Biochemist: The target is a DUF4944 domain-containing protein from Bacillales: MKKKQYLKWVLLVLILGIGGYWYYSNNAIWGTSDNGMWKANYKKNSDETVGGWIGHIEQKSGGKVQIKEIRFTDNEKTLMKDGNFHEKRREDGEDRSVTKLDPFSTDFYLGNPPKKNHVYKLHITWEKKGHFQTDTFRLK

The starting minibinder has 63 residues: NDGVTVTVTVVPIPGTDTELHTYHIDIDGVKGSVDMYADEDHPPVDPEKLRDFLIRQKRKRQQ

Where do they meet?

Structural biologist: The binder's third strand pairs with the target strand carrying Leu79 and Lys81. The following binder loop reaches target Asp74, Lys77 and Leu110, while the binder's helix lies over target Val50, Ile54 and Asp107. Every structure and binding effect here is computed rather than measured.

Biochemist: What does Tyr37Arg do in the binder's third strand?

Structural biologist: It is predicted to impair binding. Tyrosine rests against target Thr78 and Leu79, pairing backbones with the latter, but the mutant cannot be placed reliably. Positive charge may be unwelcome near target Lys77 and Lys81.

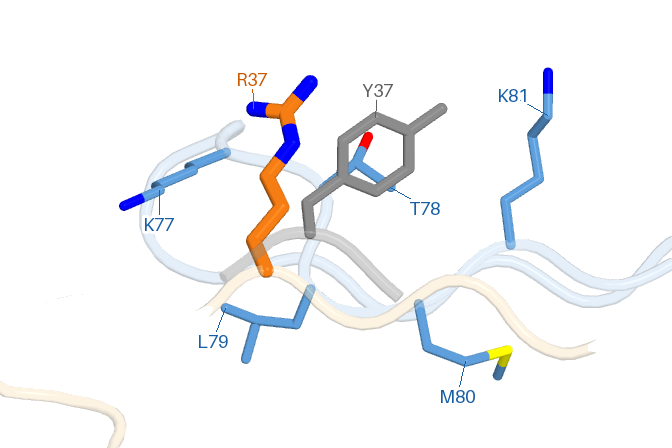
Tyr37Arg beside target Lys77 through Lys81, with the old side chain gray, the new one orange and target residues blue. The close-ups each come from a single predicted structure, whose polar contacts are dashed; the text counts only contacts that most of the models share.

Biochemist: And His42Trp, in the loop?

Structural biologist: This mutant is predicted to bind worse. Histidine hydrogen-bonds to target Asp74 and touches Leu79. Tryptophan's larger ring may not fit, though its placement is uncertain.

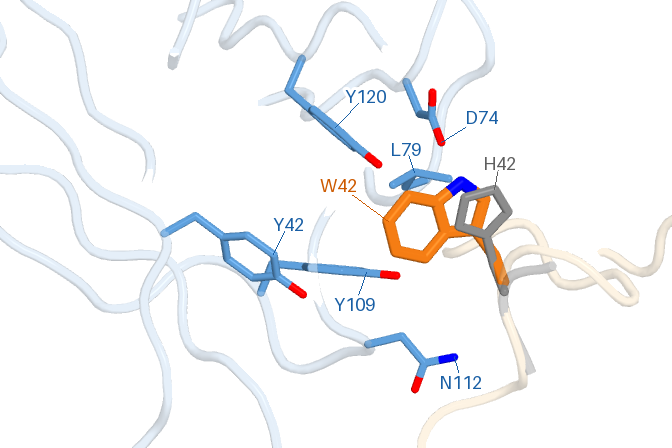
His42Trp laid onto the earlier pose, near target Asp74, Leu79 and Tyr109.

Biochemist: What about Leu50Phe, in the helix?

Structural biologist: It is predicted to improve binding and becomes the running best, on which subsequent edits are made. Neither side chain contacts the target steadily, and binder Phe53 loses target Val50, so the contacts do not explain the gain.

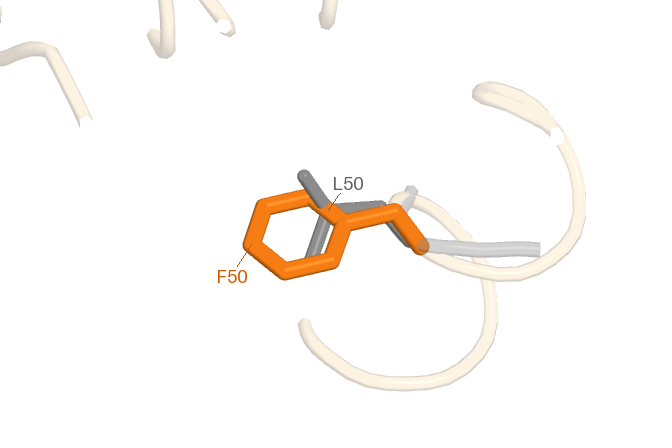
Leu50Phe, with no target residue close enough to draw.

Biochemist: How does the loop take Asp39Glu?

Structural biologist: The mutant is predicted to bind far worse. Aspartate forms a salt bridge with target Lys77; with glutamate, no dependable arrangement emerges. The charge is unchanged, which suggests that side-chain length matters.

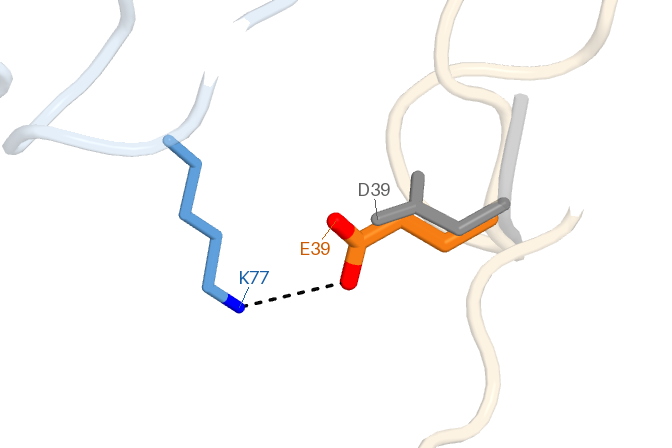
Asp39Glu beside target Lys77.

Biochemist: And Phe53Glu, in the helix?

Structural biologist: That edit is predicted to impair binding. The ring lies against target Ile54, Asp107 and Leu110. Glutamate keeps Ile54 and hydrogen-bonds to target Asn45, but offers less nonpolar surface and probably repels Asp107.

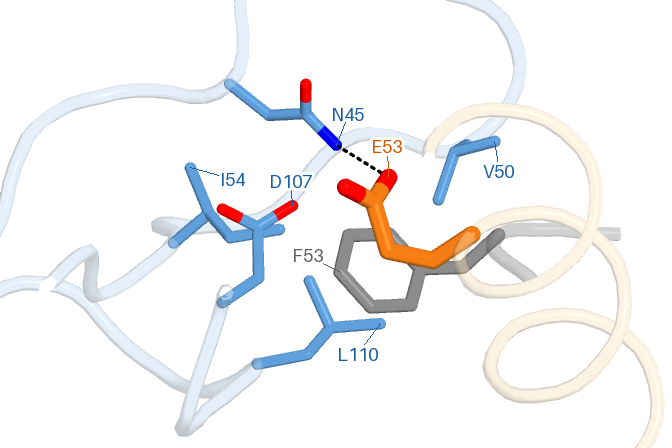
Phe53Glu among target Asn45, Ile54, Asp107 and Leu110.

Biochemist: What about its neighbour, Asp52Leu?

Structural biologist: This one is predicted to bind far better and is carried forward. Aspartate has no steady partner, whereas leucine grazes target Thr49 and Val50. Binder Phe53 gains target Tyr109, and binder Arg56 bridges to target Asp107. Replacing the acid with a nonpolar group may help the whole helix settle.

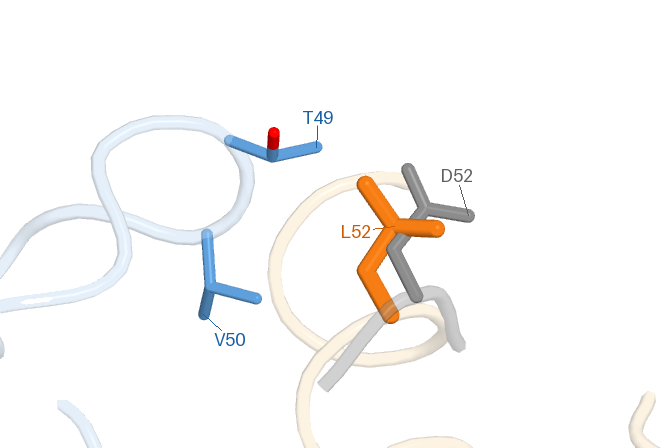
Asp52Leu beside target Thr49 and Val50.

Biochemist: What happens with Asp35Pro, in the third strand?

Structural biologist: It is predicted to impair binding severely. Aspartate shares a backbone hydrogen bond with target Lys81, while the mutant has no reliable placement. Proline lacks an amide hydrogen and fits strands poorly, so it probably disrupts the pairing.

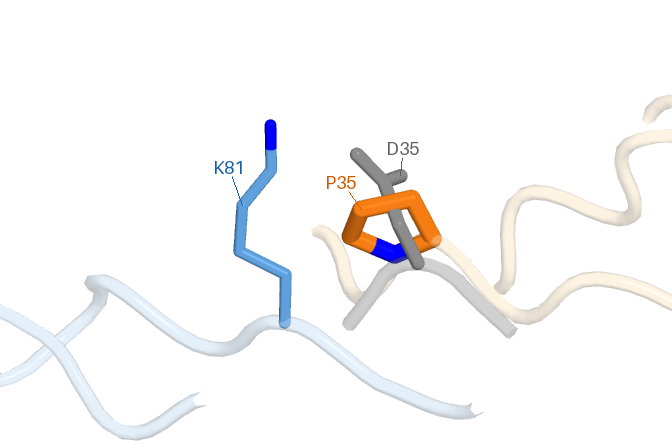
Asp35Pro beside target Lys81.

Biochemist: And Val11Ala+Gly32Ser, in the first and third strands?

Structural biologist: Together they are predicted to improve binding, and both stay. Position 11 has no steady target contact either way, and serine here loses glycine's faint touch on target Asn84. That leaves the gain unexplained, and neither edit can be credited alone.

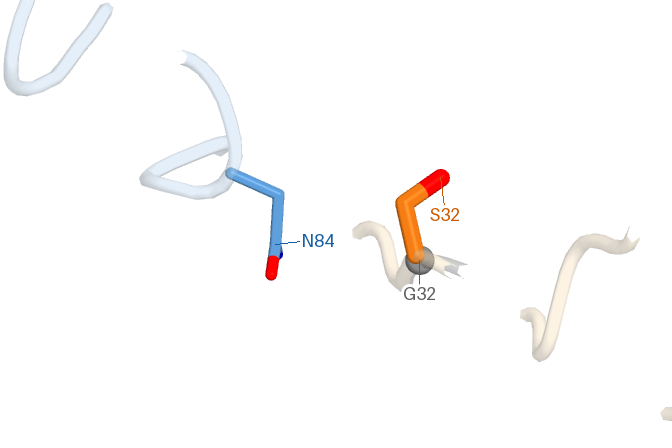
Gly32Ser beside target Asn84.

Biochemist: How about Asp35Tyr+Leu52Asn?

Structural biologist: The mutant is predicted to bind worse. Tyrosine keeps the backbone bond to target Lys81 and leans against that residue. Asparagine swaps leucine's light contacts for a hydrogen bond to the backbone of target Thr49, while binder Ser33 loses a bond to target Asn84. Either edit could be responsible.

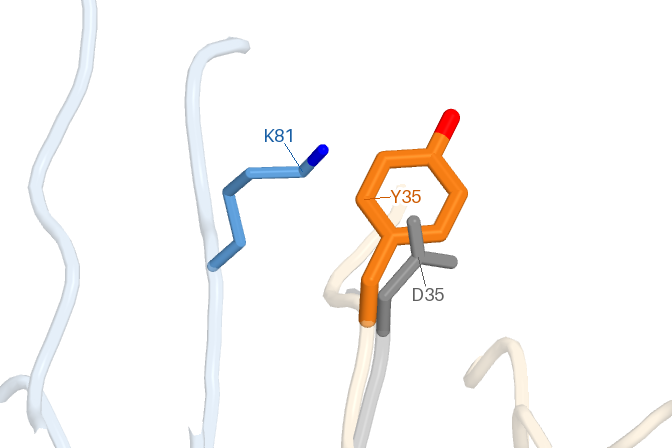
Asp35Tyr beside target Lys81.

Biochemist: And Lys31Glu+His42Arg?

Structural biologist: Predicted binding is about the same, so the running best stands. Strand position 31 loses a faint contact with target Lys88. Arginine keeps target Leu79 but gives up histidine's bond to Asp74 and approaches the like-charged Lys77. A new hydrogen bond between binder Pro43 and target Asn112 may help compensate.

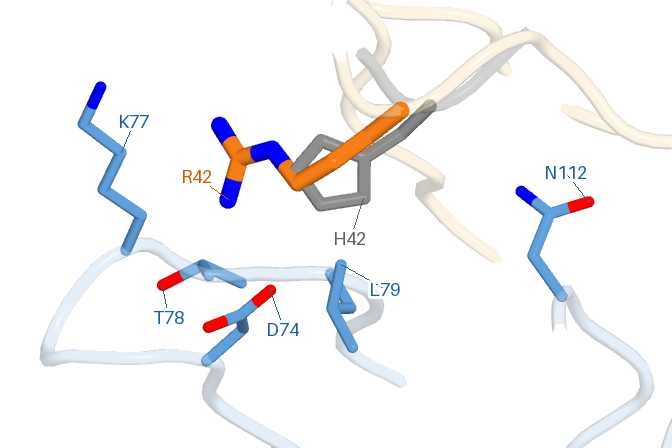
His42Arg among target Asp74, Lys77, Leu79 and Asn112.

Biochemist: What does Phe50Leu+Arg56Lys do in the helix?

Structural biologist: It is predicted to impair binding greatly. Position 50 skims target Leu110 either way. Arginine meets target Ile54 and Asp107, whereas lysine turns to target Asp47 and Val50, and binder Phe53 loses target Tyr109 and Leu110. Undoing the favorable Leu50Phe plausibly contributes, but lysine's share is unknown.

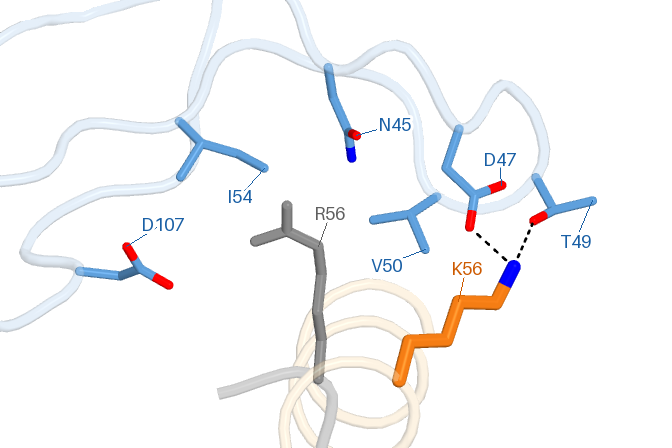
Arg56Lys among target Asp47, Val50, Ile54 and Asp107.

Biochemist: And Asp41Arg+His42Val, in the loop?

Structural biologist: That mutant is predicted to bind far worse, and it sits differently. Arginine loses aspartate's salt bridge to target Lys115, and valine meets target Pro113 instead of Asp74 and Leu79. Charge reversal may unseat the loop, though the two effects cannot be separated.

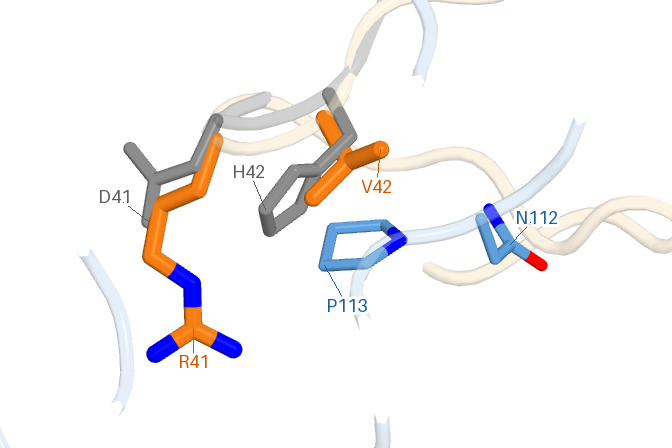
Asp41Arg+His42Val near target Asn112 and Pro113, with the old binder laid onto the new pose.

Biochemist: What about Val45Phe, further along the loop?

Structural biologist: It is predicted to impair binding. Valine touches target Leu110; phenylalanine adds target Gly51, Gly52 and Gly111. However, binder Asp41 loses its bridge to target Lys115, and binder Phe53 loses target Tyr109. The extra bulk may displace more useful contacts.

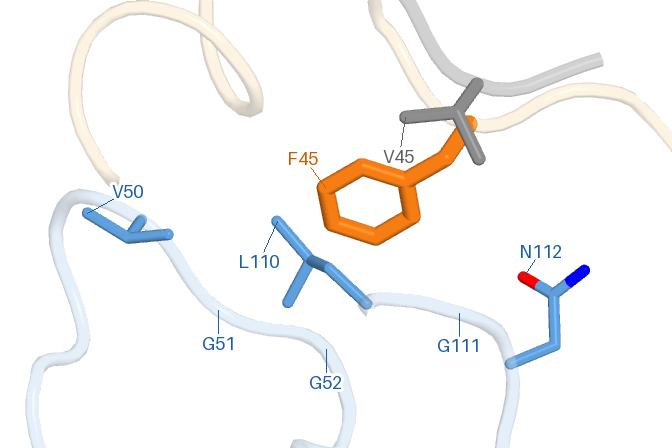
Val45Phe among target Gly51, Gly52, Leu110 and Gly111.

Biochemist: And Arg56Val?

Structural biologist: This mutant is predicted to bind better and becomes the running best. Valine gives up target Ile54 and the Asp107 salt bridge, only brushing target Asp47 and Val50. Meanwhile binder Val45 and Lys49 gain target Tyr109, and binder Met36 shifts from there to target Leu110. A shorter side chain may let these others fit more snugly.

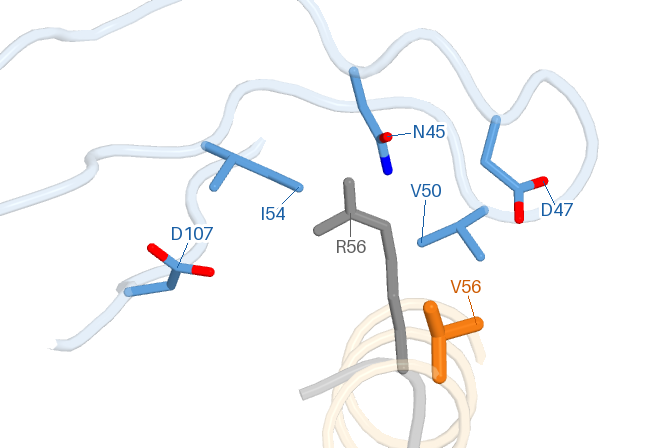
Arg56Val among target Asp47, Val50, Ile54 and Asp107.

Biochemist: How does Phe53Leu fare?

Structural biologist: It is predicted to bind far worse. Phenylalanine spans target Ile54, Asp107, Phe108 and Tyr109, while leucine reaches only Ile54. Taken with the glutamate mutant, this suggests that the patch needs a broad ring, beyond mere hydrophobicity.

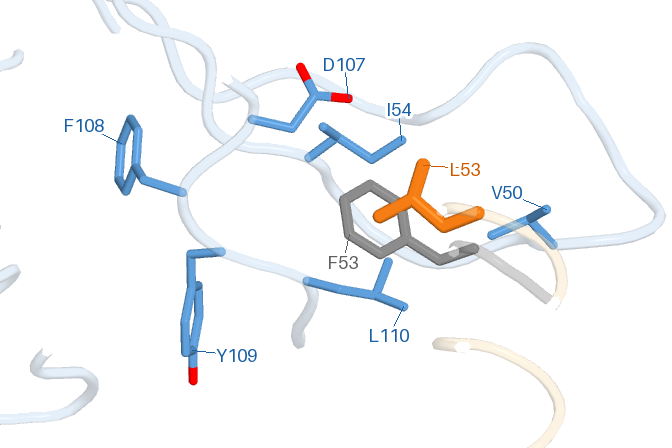
Phe53Leu among target Ile54, Asp107, Phe108 and Tyr109.

Biochemist: And Asp41Leu+Gln57Glu, in the loop and helix?

Structural biologist: The pair is predicted to impair binding sharply. Aspartate bridges to target Lys115, and glutamine hydrogen-bonds to target Asp107. Leucine cannot form that bridge and glutamate could repel Asp107, but the mutant's placement is too uncertain to confirm either explanation.

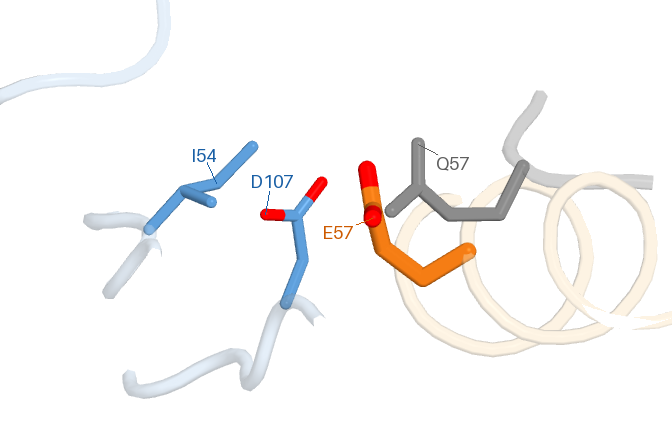
Gln57Glu laid onto the earlier pose, beside target Ile54 and Asp107.

Biochemist: What does Tyr37Lys do?

Structural biologist: The mutant is predicted to bind worse. Lysine retains target Thr78 and the backbone bond to Leu79, but no longer nestles against that leucine. As with arginine, positive charge near the target's lysines is a plausible cause.

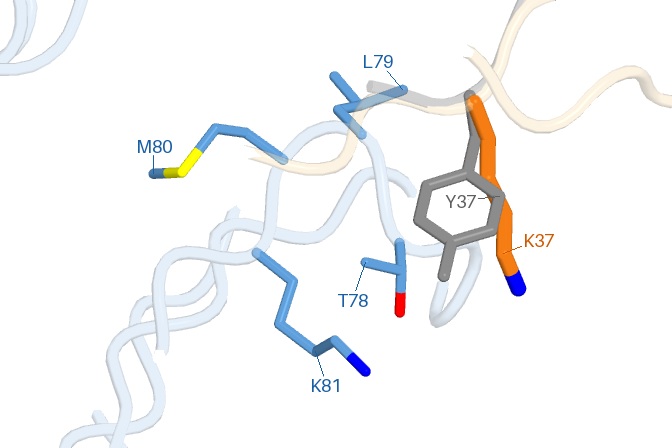
Tyr37Lys beside target Thr78 through Lys81.

Biochemist: And Tyr37Asn?

Structural biologist: Predicted binding is essentially unchanged, and tyrosine stays. Asparagine keeps the backbone pairing with target Leu79 and replaces the ring's contacts with a hydrogen bond to the backbone of target Thr78. A neutral polar group apparently suffices.

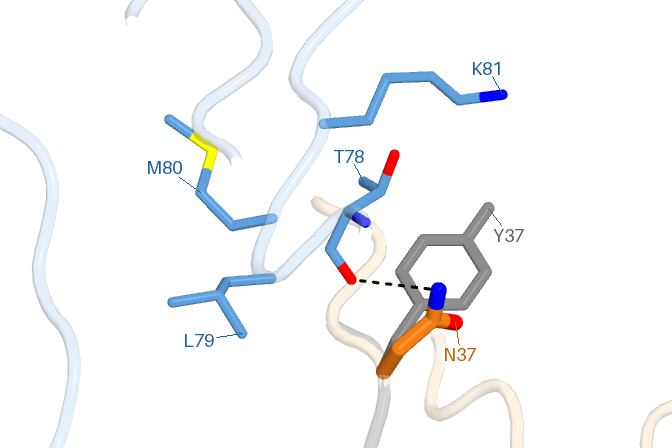
Tyr37Asn beside target Thr78 through Lys81.

Biochemist: What about Asp35Phe?

Structural biologist: It is predicted to impair binding. Both residues touch target Lys81 and pair with its backbone, but binder Ser33 loses a hydrogen bond to target Asn84, as in the mutant containing Asp35Tyr. Aspartate's charge may suit the neighbouring lysine better than a ring does.

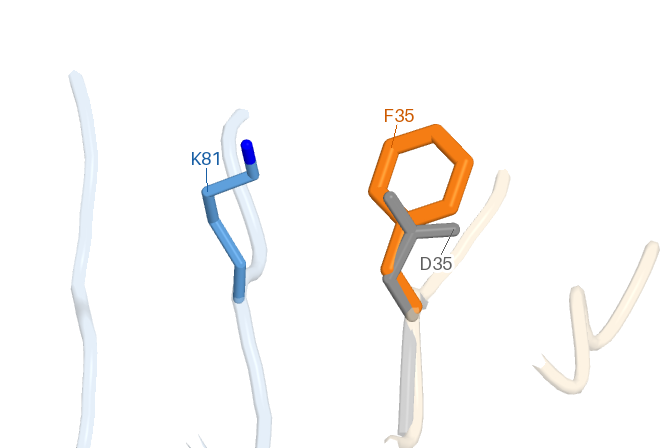
Asp35Phe beside target Lys81.

Biochemist: Which design ranks highest overall?

Structural biologist: The one carrying Val11Ala+Gly32Ser+Leu50Phe+Asp52Leu+Arg56Val. It is predicted to bind far better than the start, with a confidently modelled interface. Its sequence is: NDGVTVTVTVAPIPGTDTELHTYHIDIDGVKSSVDMYADEDHPPVDPEKFRLFLIVQKRKRQQ

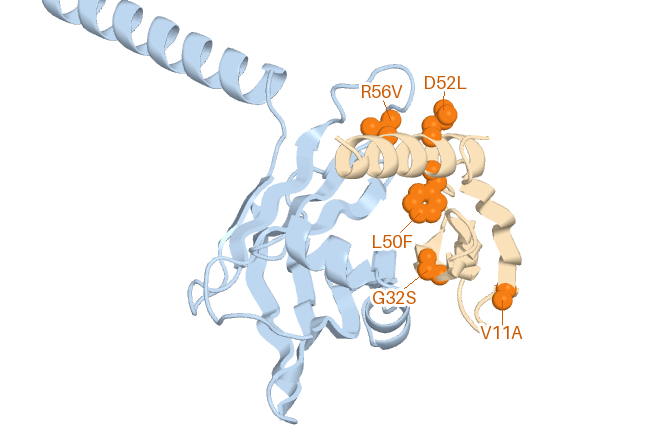
The whole final complex, with the target pale blue, the binder pale orange and side chains that differ from the start as orange spheres.

Biochemist: So what does this target want from a binder?

Structural biologist: The predictions favor a strand that pairs with target Lys81 and Leu79 through binder positions 35 and 37, with aspartate at 35 and neutral tyrosine or asparagine at 37. In the binder's loop, they favor Asp39 and Asp41 facing target Lys77 and Lys115, histidine at 42 toward target Asp74, and a compact valine at 45.

On the binder's helix, they favor Phe53 across target Ile54 and Asp107 through Tyr109. Around it sit phenylalanine at 50, which also reaches target Tyr109 in the final model, nonpolar leucine and valine at 52 and 56, and glutamine at 57 bonding to target Asp107. Support for binder Asp41 and Gln57 is weaker, since they change only in paired edits.

The predictions argue against proline or an aromatic ring at binder position 35, positive charge at 37, a longer acid at 39, bulky rings at 42 or 45, and giving up the ring at 53.